Substitutions in a minibinder against a Ferrimonas acyl dehydratase

The target was an acyl dehydratase from Ferrimonas.

Target sequence: MLDTTHIGHRFPPFRVPLEAGRLAFFCRTIGETNPLYFDLQVAREAGLPGVMMPPTFLFSLDLESPQAWPVLTLLDMDIAKVLHGGQEFEYLKPVYSGDSIEVHSQVENIVARKGGRLELVELQNHYLDRAGEMVARAKVTLVYCND

Starting binder sequence: GARIIRFNADDKEDRNELFLLFIAKAAEAVERMGNKKGKRKELYDLALEMIEKYVVNGEDIDEKLFQRLKELFREVMQ

In silico complex, binder last:
């Protein structure tokens, strides 16, 4: 059983620069075809300050924490028993290459299901630009399988 | 654009997309590191194989291979 005293735990924030090359590689791997996400010349000709950050790249930012996957260490979770149960992204304003994003993550809830055979861990993530303005929010649901 | 994007692992298509997000991150992480030997090479090769099978060939992502990829990722990234 996961230790529910960690509900509300806030991880140390970290900052990630958004380089156009990283975004282009990501777009290629997920099959994105809109050049505003990966072609800097096309983006600049469209009047944008850089290529657009694709919405799902927020997940890649979450995994840039200095300690790889800190929630698993915090809750003493066996990665073999962890499933990605759900993901929600909310975009509040556009983000472009050349900016940097500060990632703030906290344990929002830990809930037992199926008599404790499954436990849901909910994380709430906030993403701030260089000016400190929130550009996005995300909710991550992990399912921990105890058998 | 959509302001809210949701994936729910109860839906098979969404589950494959959730897997792809992690696999894409794993491939990018090794690409940035360079020096693709040992566990880094194993992680990179597995990630690219899974991406090709899903994105190009339309095959569902194999859950056992995905678990292996997660273990490799944590080992490589400490």
């Amino acid at each position: 059983m996961l230790d529910t005293t960690h509900i509300g735990h806030r991880f140390p924030p970290f900052r990630v620069p958004l380089e156009a090359g990283r975004l282009a590689f990501f777009c290629r791997t997920i099959g994105e075809t809109n050049p505003l996400y990966f072609d800097l010349q096309v983006a600049r000709e469209a009047g944008l300050p850089g290529v657009m950050m694709p919405p799902t790249f927020l997940f890649s930012l979450d995994l840039e924490s200095p300690q790889a996957w800190p929630v698993l260490t915090l809750l003493d979770m066996d990665i073999a028993k962890v499933l990605h149960g759900g993901q929600e992204f909310e975009y509040l304003k556009p983000v472009y290459s050349g900016d940097s994003i500060e990632v703030h993550s906290q344990v929002e809830n830990i809930v037992a299901r199926k008599g404790g055979r499954l436990e849901l861990v909910e994380l709430q993530n906030h993403y701030l630009d260089r000016a400190g303005e929130m550009v996005a929010r995300a909710k991550v649901t992990l399912v921990y399988c105890n058998d | 654009g959509a302001r809210i994007i949701r994936f729910n692992a109860d839906d098979k298509e969404d589950r494959n997309e959730l897997f792809l997000l992690f696999i894409a991150k794993a491939a990018e992480a090794v690409e940035r590191m360079g020096n693709k030997k040992g566990k880094r090479k194993e992680l990179y090769d597995l990630a690219l194989e899974m991406i090709e099978k899903y994105v190009v060939n339309g095959e569902d992502i194999d859950e056992k291979l995905f678990q292996r990829l997660k273990e490799l990722f944590r080992e490589v990234m400490q």

All structures and binding outcomes described here were computed, not measured.

Trial 1 introduced R3Y+E28R+E31L+M77Q into the starting binder, the first parent. Binder R3 had formed a backbone hydrogen bond with target Y91, E28 a salt bridge with target R22, and E31 a packing contact with target F25, while M77 grazed target A68. One would expect this variant to bind far more weakly than the parent. It could not be placed reliably on the target, although an arginine at position 28 would plausibly repel target R22.

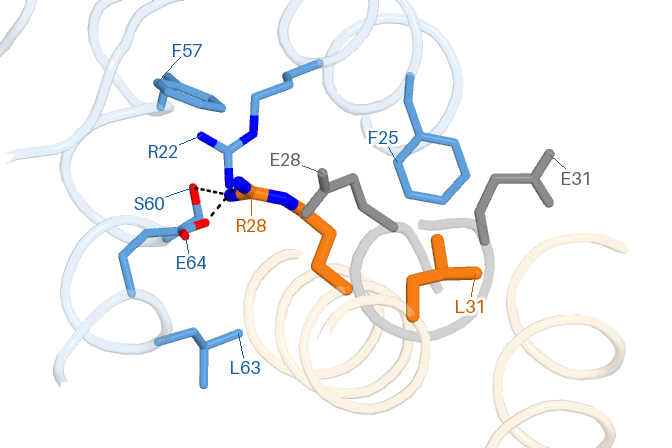
E28R and E31L near target R22, F25 and E64, with old side chains in gray, new ones in orange and target residues in blue. These views use one predicted model apiece and draw its polar contacts as dashes; the description keeps to bonds found in a majority of the models.

Trial 2 combined L21V+K25M+Q67M+K70H. Binder L21 had rested against target T56, F59 and F89, K25 had paired with target E64, Q67 was peripheral, and K70 had hydrogen-bonded to the target backbone at I79 and V82. With these substitutions made, binding was likely to be far poorer. No dependable complex emerged; reduced hydrophobic bulk and the removal of both lysines may each have contributed.

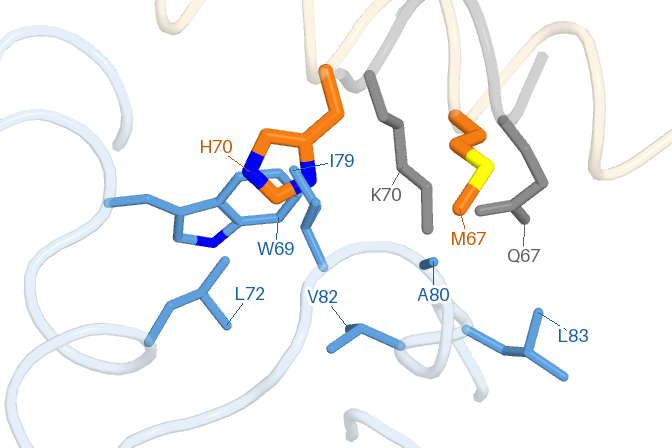
K70H and Q67M, overlaid on the parent's pose, near target W69, I79 and V82.

Trial 3 tested F22L+K25R+E31D+K70R. Binder F22 had lain against target F59, L63 and W69, and the other three residues held the contacts already described. Through these substitutions, predicted affinity fell sharply, and the binding mode became uncertain. Because every charge was conserved, side-chain size or shape probably mattered at one or more of these positions.

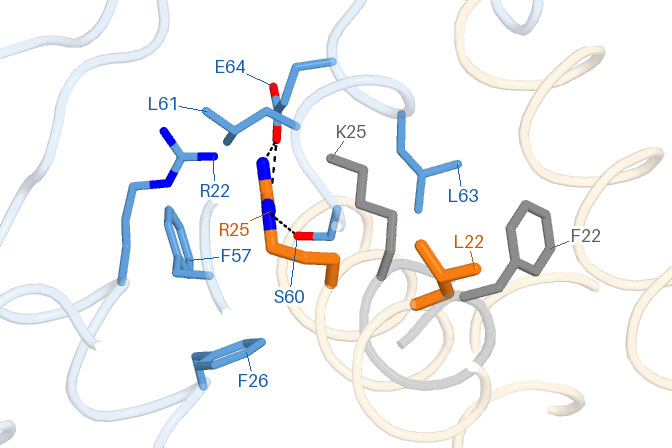
K25R and F22L near target S60, L63 and E64.

Trial 4 made R32L+E71F. Binder R32, in the first helix, had lain against target R22 and formed a salt bridge with target E64; E71 had only skirted target I79 and A80. There was reason to expect much weaker binding. Binder L32 still met target R22, and F71 packed against target I79 and A80. However, the salt bridge was gone, as were the contacts of binder L21 with target F89 and binder K70 with the target I79 backbone. These losses may have outweighed the added packing.

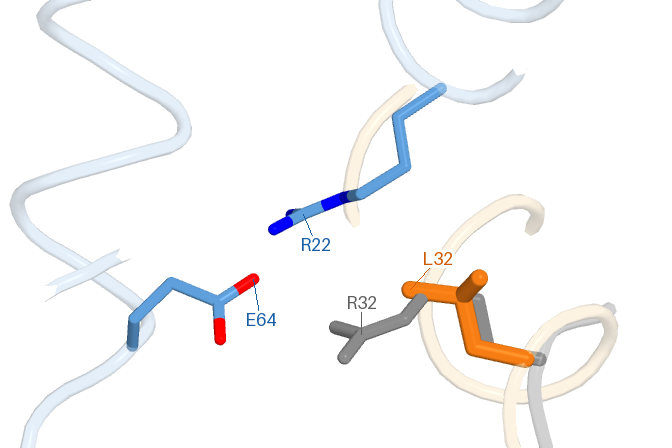
R32L beside target R22 and E64.

Trial 5 paired A27L+R32M, replacing the same arginine and an alanine that touched target F25. One would expect the variant to bind more weakly than the parent. Binder L27 stayed against target F25, M32 hardly reached target R22, and the same L21 and K70 contacts disappeared. The resemblance to trial 4 suggested a need for arginine at position 32, though neither trial isolated it.

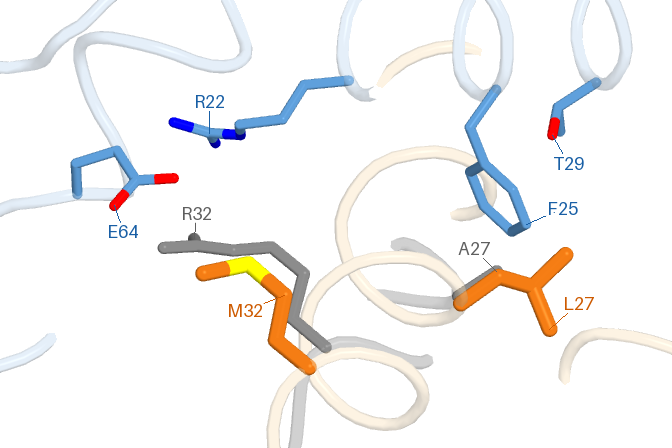
R32M and A27L near target R22, F25, T29 and E64.

Trial 6 applied I4V+I5A+R6L+A24L. Along the binder's strand, I4 had contacted target E88 and E90, I5 had contacted target P55 and F89, and R6 had formed a salt bridge with target E88. Helical A24 had faced target F26. If all four were replaced, binding was likely to be much poorer. No reliable arrangement was found, possibly because the strand lost both hydrophobic surface and a charge pair.

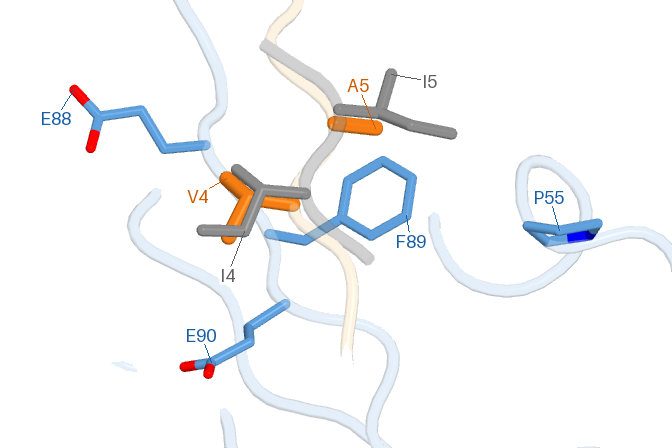
I5A and I4V near target P55, E88, F89 and E90.

Trial 7 made E28D alone. Binder E28 had paired with target R22 and touched target F25, but also lay near the like charge of target E64. This modification raised predicted affinity, and the variant became the parent. Binder D28 kept the salt bridge and gave up the packing. Binder K25 gained a hydrogen bond to the target S60 backbone, while L18 and L21 reached target G86 and Q87, respectively. The shorter acid may have let the helix settle more closely.

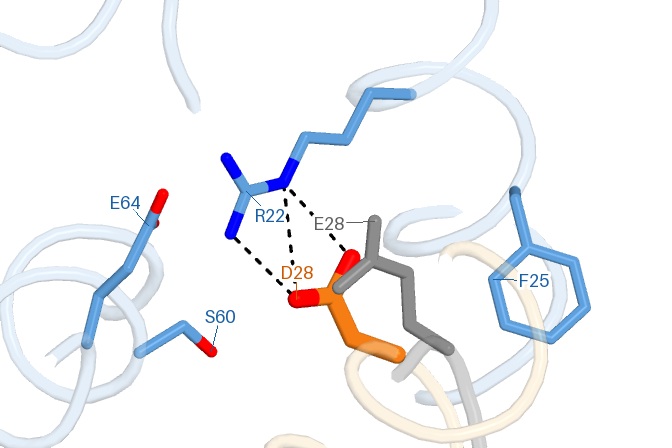
E28D among target R22, F25, S60 and E64.

Trial 8 tested A24S, adding a hydroxyl to the small binder side chain against target F26. There was reason to expect that this made binding far weaker. The variant had no trustworthy placement, so contacts could not explain the result. A hydroxyl can be costly to bury, and this parent may have been unable to accommodate it.

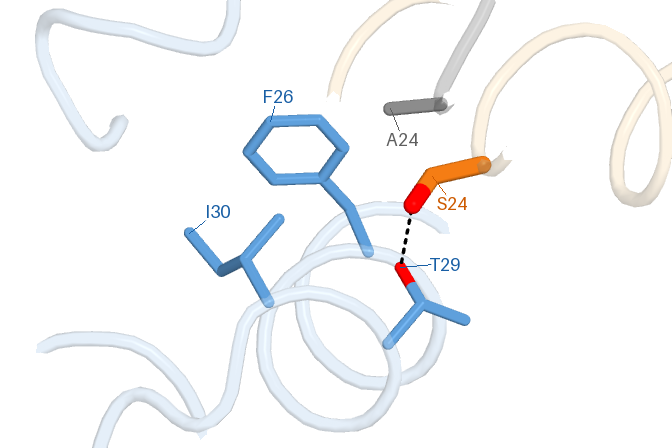
A24S near target F26, T29 and I30.

Trial 9 combined F7L+R74F. Binder F7 had packed against target T56, Q87 and F89, while R74, in the third helix, had touched target I79 and hydrogen-bonded to the target M77 backbone. One would expect this variant to bind more tightly, and it became the parent. Binder L7 retained only its backbone bond to target Q87, but F74 spread across target A68, W69, L72 and I79, and neighboring F73 reached target L63 and A68. Better coverage of this hydrophobic patch was a likely explanation, although the substitutions were not tested separately.

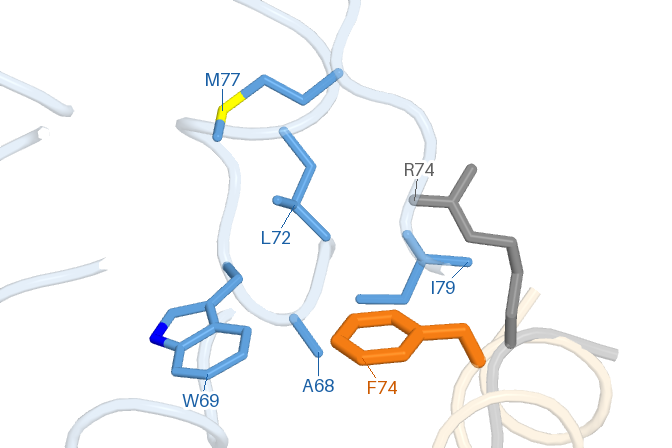
R74F near target A68, W69, L72 and I79.

Trial 10 made Q67K at a binder position that only brushed target I79 and A80. With lysine there, binding was likely to be comparable, and the parent was kept. K67 made no persistent contact, consistent with a peripheral position, and binder F73 lost its contact with target L63 at little apparent cost.

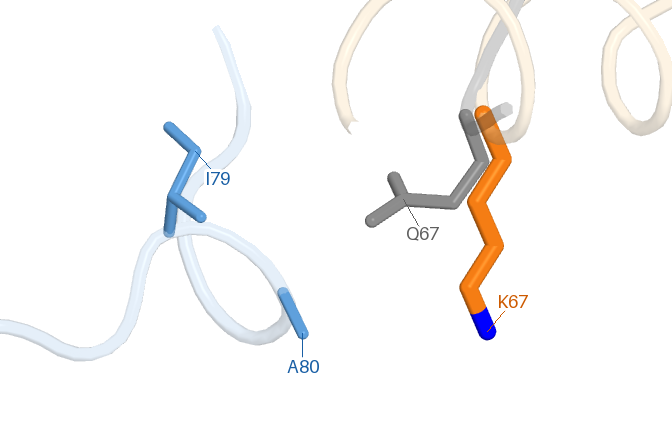
Q67K beside target I79 and A80.

Trial 11 introduced R3A+L7I+A9Y+R32I. Binder R3, L7 and A9 had made backbone hydrogen bonds with target Y91, Q87 and G85, respectively, and in this parent R32 paired with target E19. With the binder so modified, computed affinity dropped steeply, and no credible complex was obtained. Tyrosine may have been too large to sit against target G85, but the other substitutions could equally have contributed.

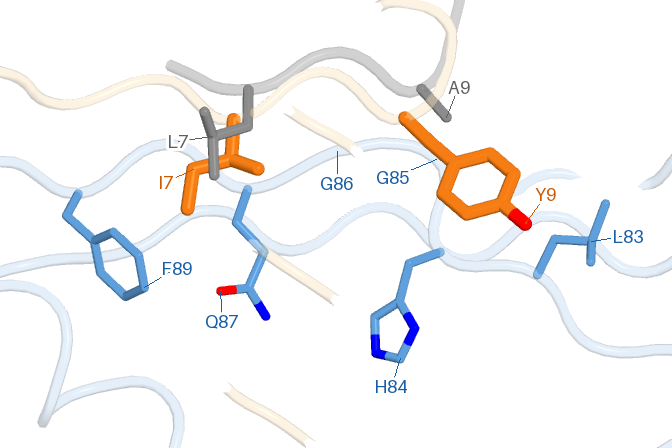
A9Y and L7I near target H84, G85, Q87 and F89.

Trial 12 tested R3D, reversing the charge of a binder loop residue that met target Y91 through both packing and a backbone bond. There was reason to expect weaker binding. D3 preserved both interactions, so local contacts did not explain the decline. Farther away, binder L21 lost contact with target Q87, and binder R32 lost its salt bridge with target E19.

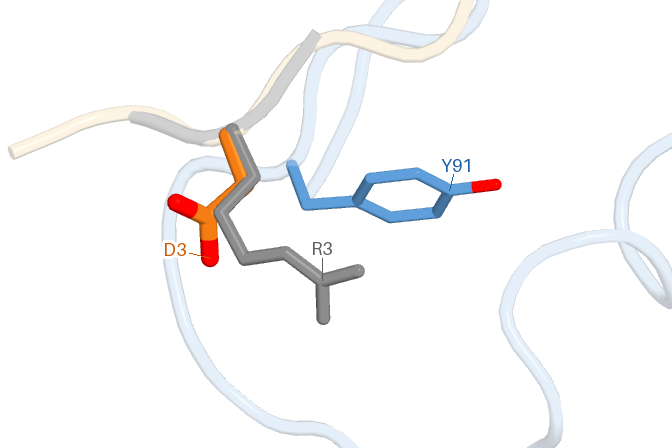
R3D beside target Y91.

Trial 13 made M77L in the binder's third helix, where methionine had no lasting contact with the target. One would expect the variant to bind about as tightly as the parent, which was retained. L77 merely grazed target A68. The salt bridge from binder R32 to target E19 again disappeared, suggesting that this particular pairing was dispensable.

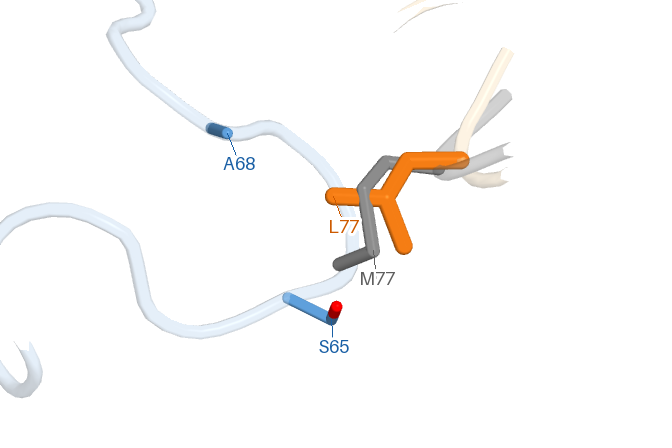
M77L near target S65 and A68.

Trial 14 paired I5Y+E31L. Binder I5 had lain against target F89 and Y91, and E31 against target F25. If both were substituted, binding was likely to be poorer. Binder Y5 kept its backbone bond but packed against target T56 and F89, while L31 still touched target F25. Binder R3, L18 and L21 each lost some packing. The larger ring may have shifted the strand and helix, although removal of the glutamate could also have been responsible.

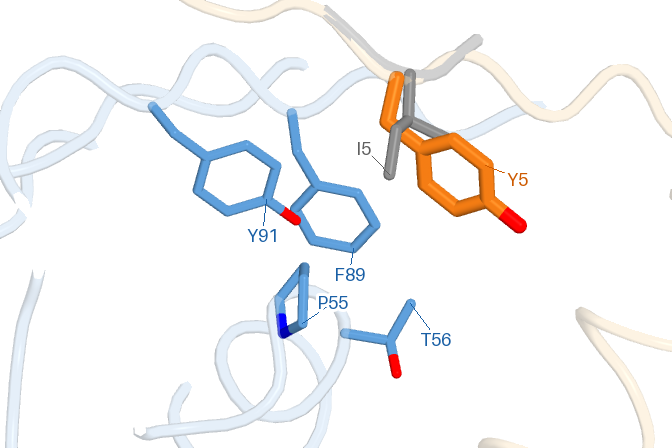
I5Y near target P55, T56, F89 and Y91.

Trial 15 introduced A2P+I4S+A24S+E71I. Binder I4 had contacted target E90 and A24 had contacted target F26, whereas A2 and E71 scarcely reached the target. Through these substitutions, predicted affinity rose, and all four were carried forward. Binder P2 settled against target P55 and Y91, S24 remained against target F26, and S4 and I71 made only glancing contacts. The proline's new packing may have helped. Since A24S alone had fared badly in trial 8, its effect apparently depended on the surrounding sequence, in a way the contacts did not reveal.

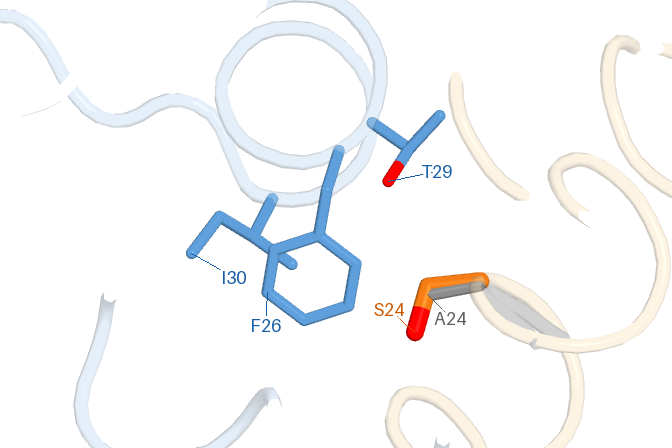
A24S with target F26, T29 and I30.

Trial 16 combined R3L+L7S+S24L+F74Y. Binder R3 and L7 had supplied backbone bonds, S24 had faced target F26, and F74 had covered the patch around target W69. There was reason to expect far weaker binding, and the variant's position on the target was unresolved. Leucine may have crowded position 24, as it might have in trial 6, and the new hydroxyls may have been poorly suited to nonpolar surroundings.

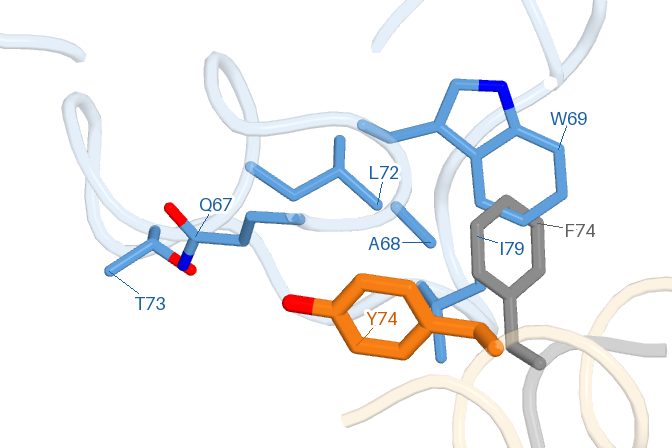
F74Y near target A68, W69, L72 and I79.

Trial 17 made E31M alone, replacing the binder glutamate that lay against target F25. One would expect this variant to bind much more weakly than the parent. M31 kept that contact, but binder P2, L18 and L20 lost their packing with target Y91, Q87 and I30, respectively. Local contacts offered no explanation. Because variants carrying leucine or aspartate here had also declined, both the charge and the length of glutamate may have helped position the helix.

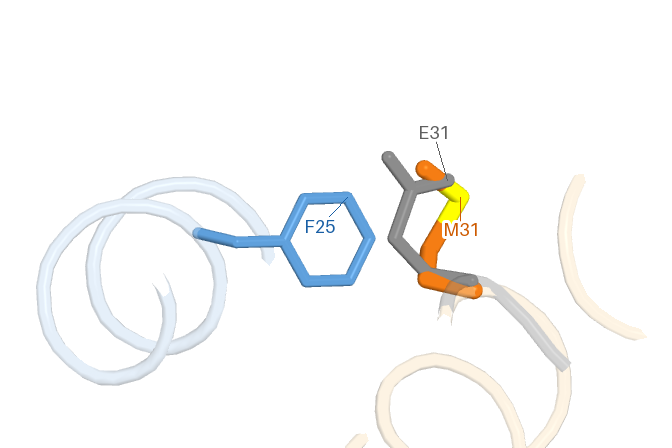
E31M beside target F25.

Trial 18 tested F22Y+S24G+I71V+F74L. Binder F22 and F74 had together covered target F59, L63, A68, W69, L72 and I79, S24 had touched target F26, and I71 was marginal. With these substitutions made, binding was likely to be far poorer. Binder Y22 hydrogen-bonded to target H84 but left target L63 and W69, and L74 held only target W69 and I79. Binder G24 and V71 made little contact, and P2 lost its packing. The new hydrogen bond probably could not offset the reduced hydrophobic coverage.

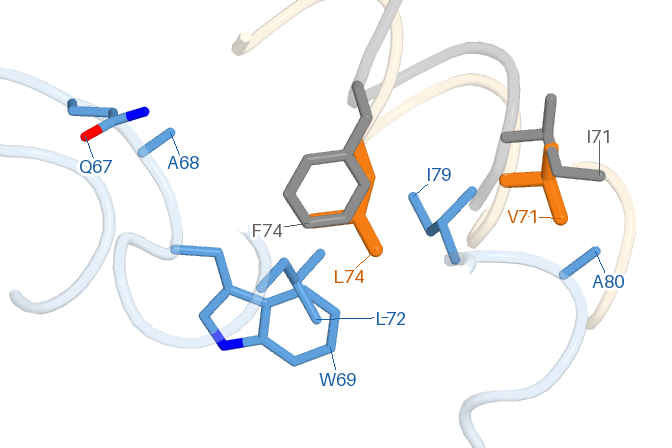
F74L and I71V near target W69, L72, I79 and A80.

The best design overall came from trial 15. It carried A2P+I4S+F7L+A24S+E28D+E71I+R74F and was predicted to bind far more tightly than the starting binder, with a confidently modelled interface.

Final binder sequence: GPRSIRLNADDKEDRNELFLLFISKAADAVERMGNKKGKRKELYDLALEMIEKYVVNGEDIDEKLFQRLKILFFEVMQ

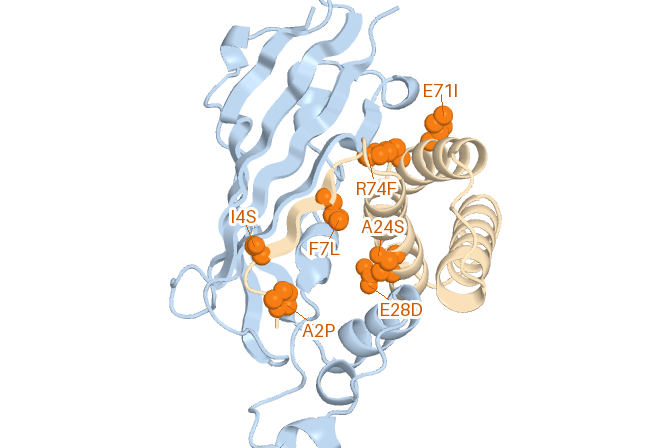
The final complex, with the target in pale blue, the binder in pale orange and side chains that differ from the start as orange spheres.

Overall, the predictions favored a binder that paired its backbone, at positions 3, 5, 7 and 9, with the target strand running from G85 to Y91. In the best design, binder P2 and I5 added nonpolar packing there, and R6 complemented target E88. The predictions also favored hydrophobic helical side chains: binder L18, L20 and L21, and phenylalanines at 22, 73 and 74 over the target surface around F59, A68, W69 and I79. Near target R22 and E64, the preferred binder residues were K25, a short acid at 28 and R32. Binder E31 was best retained beside target F25, as was K70 for its hydrogen bonds to the target backbone.

The predictions disfavored aspartate at binder position 3 and methionine at 31. Evidence from combined substitutions also argued against nonpolar residues at 32, tyrosine at 5 or 9, and leucine or tyrosine in place of F22 or F74. Position 24 appeared to need a small side chain, with serine tolerated in only one of two backgrounds. The substitutions tested singly at peripheral positions 67 and 77 made little difference to predicted binding.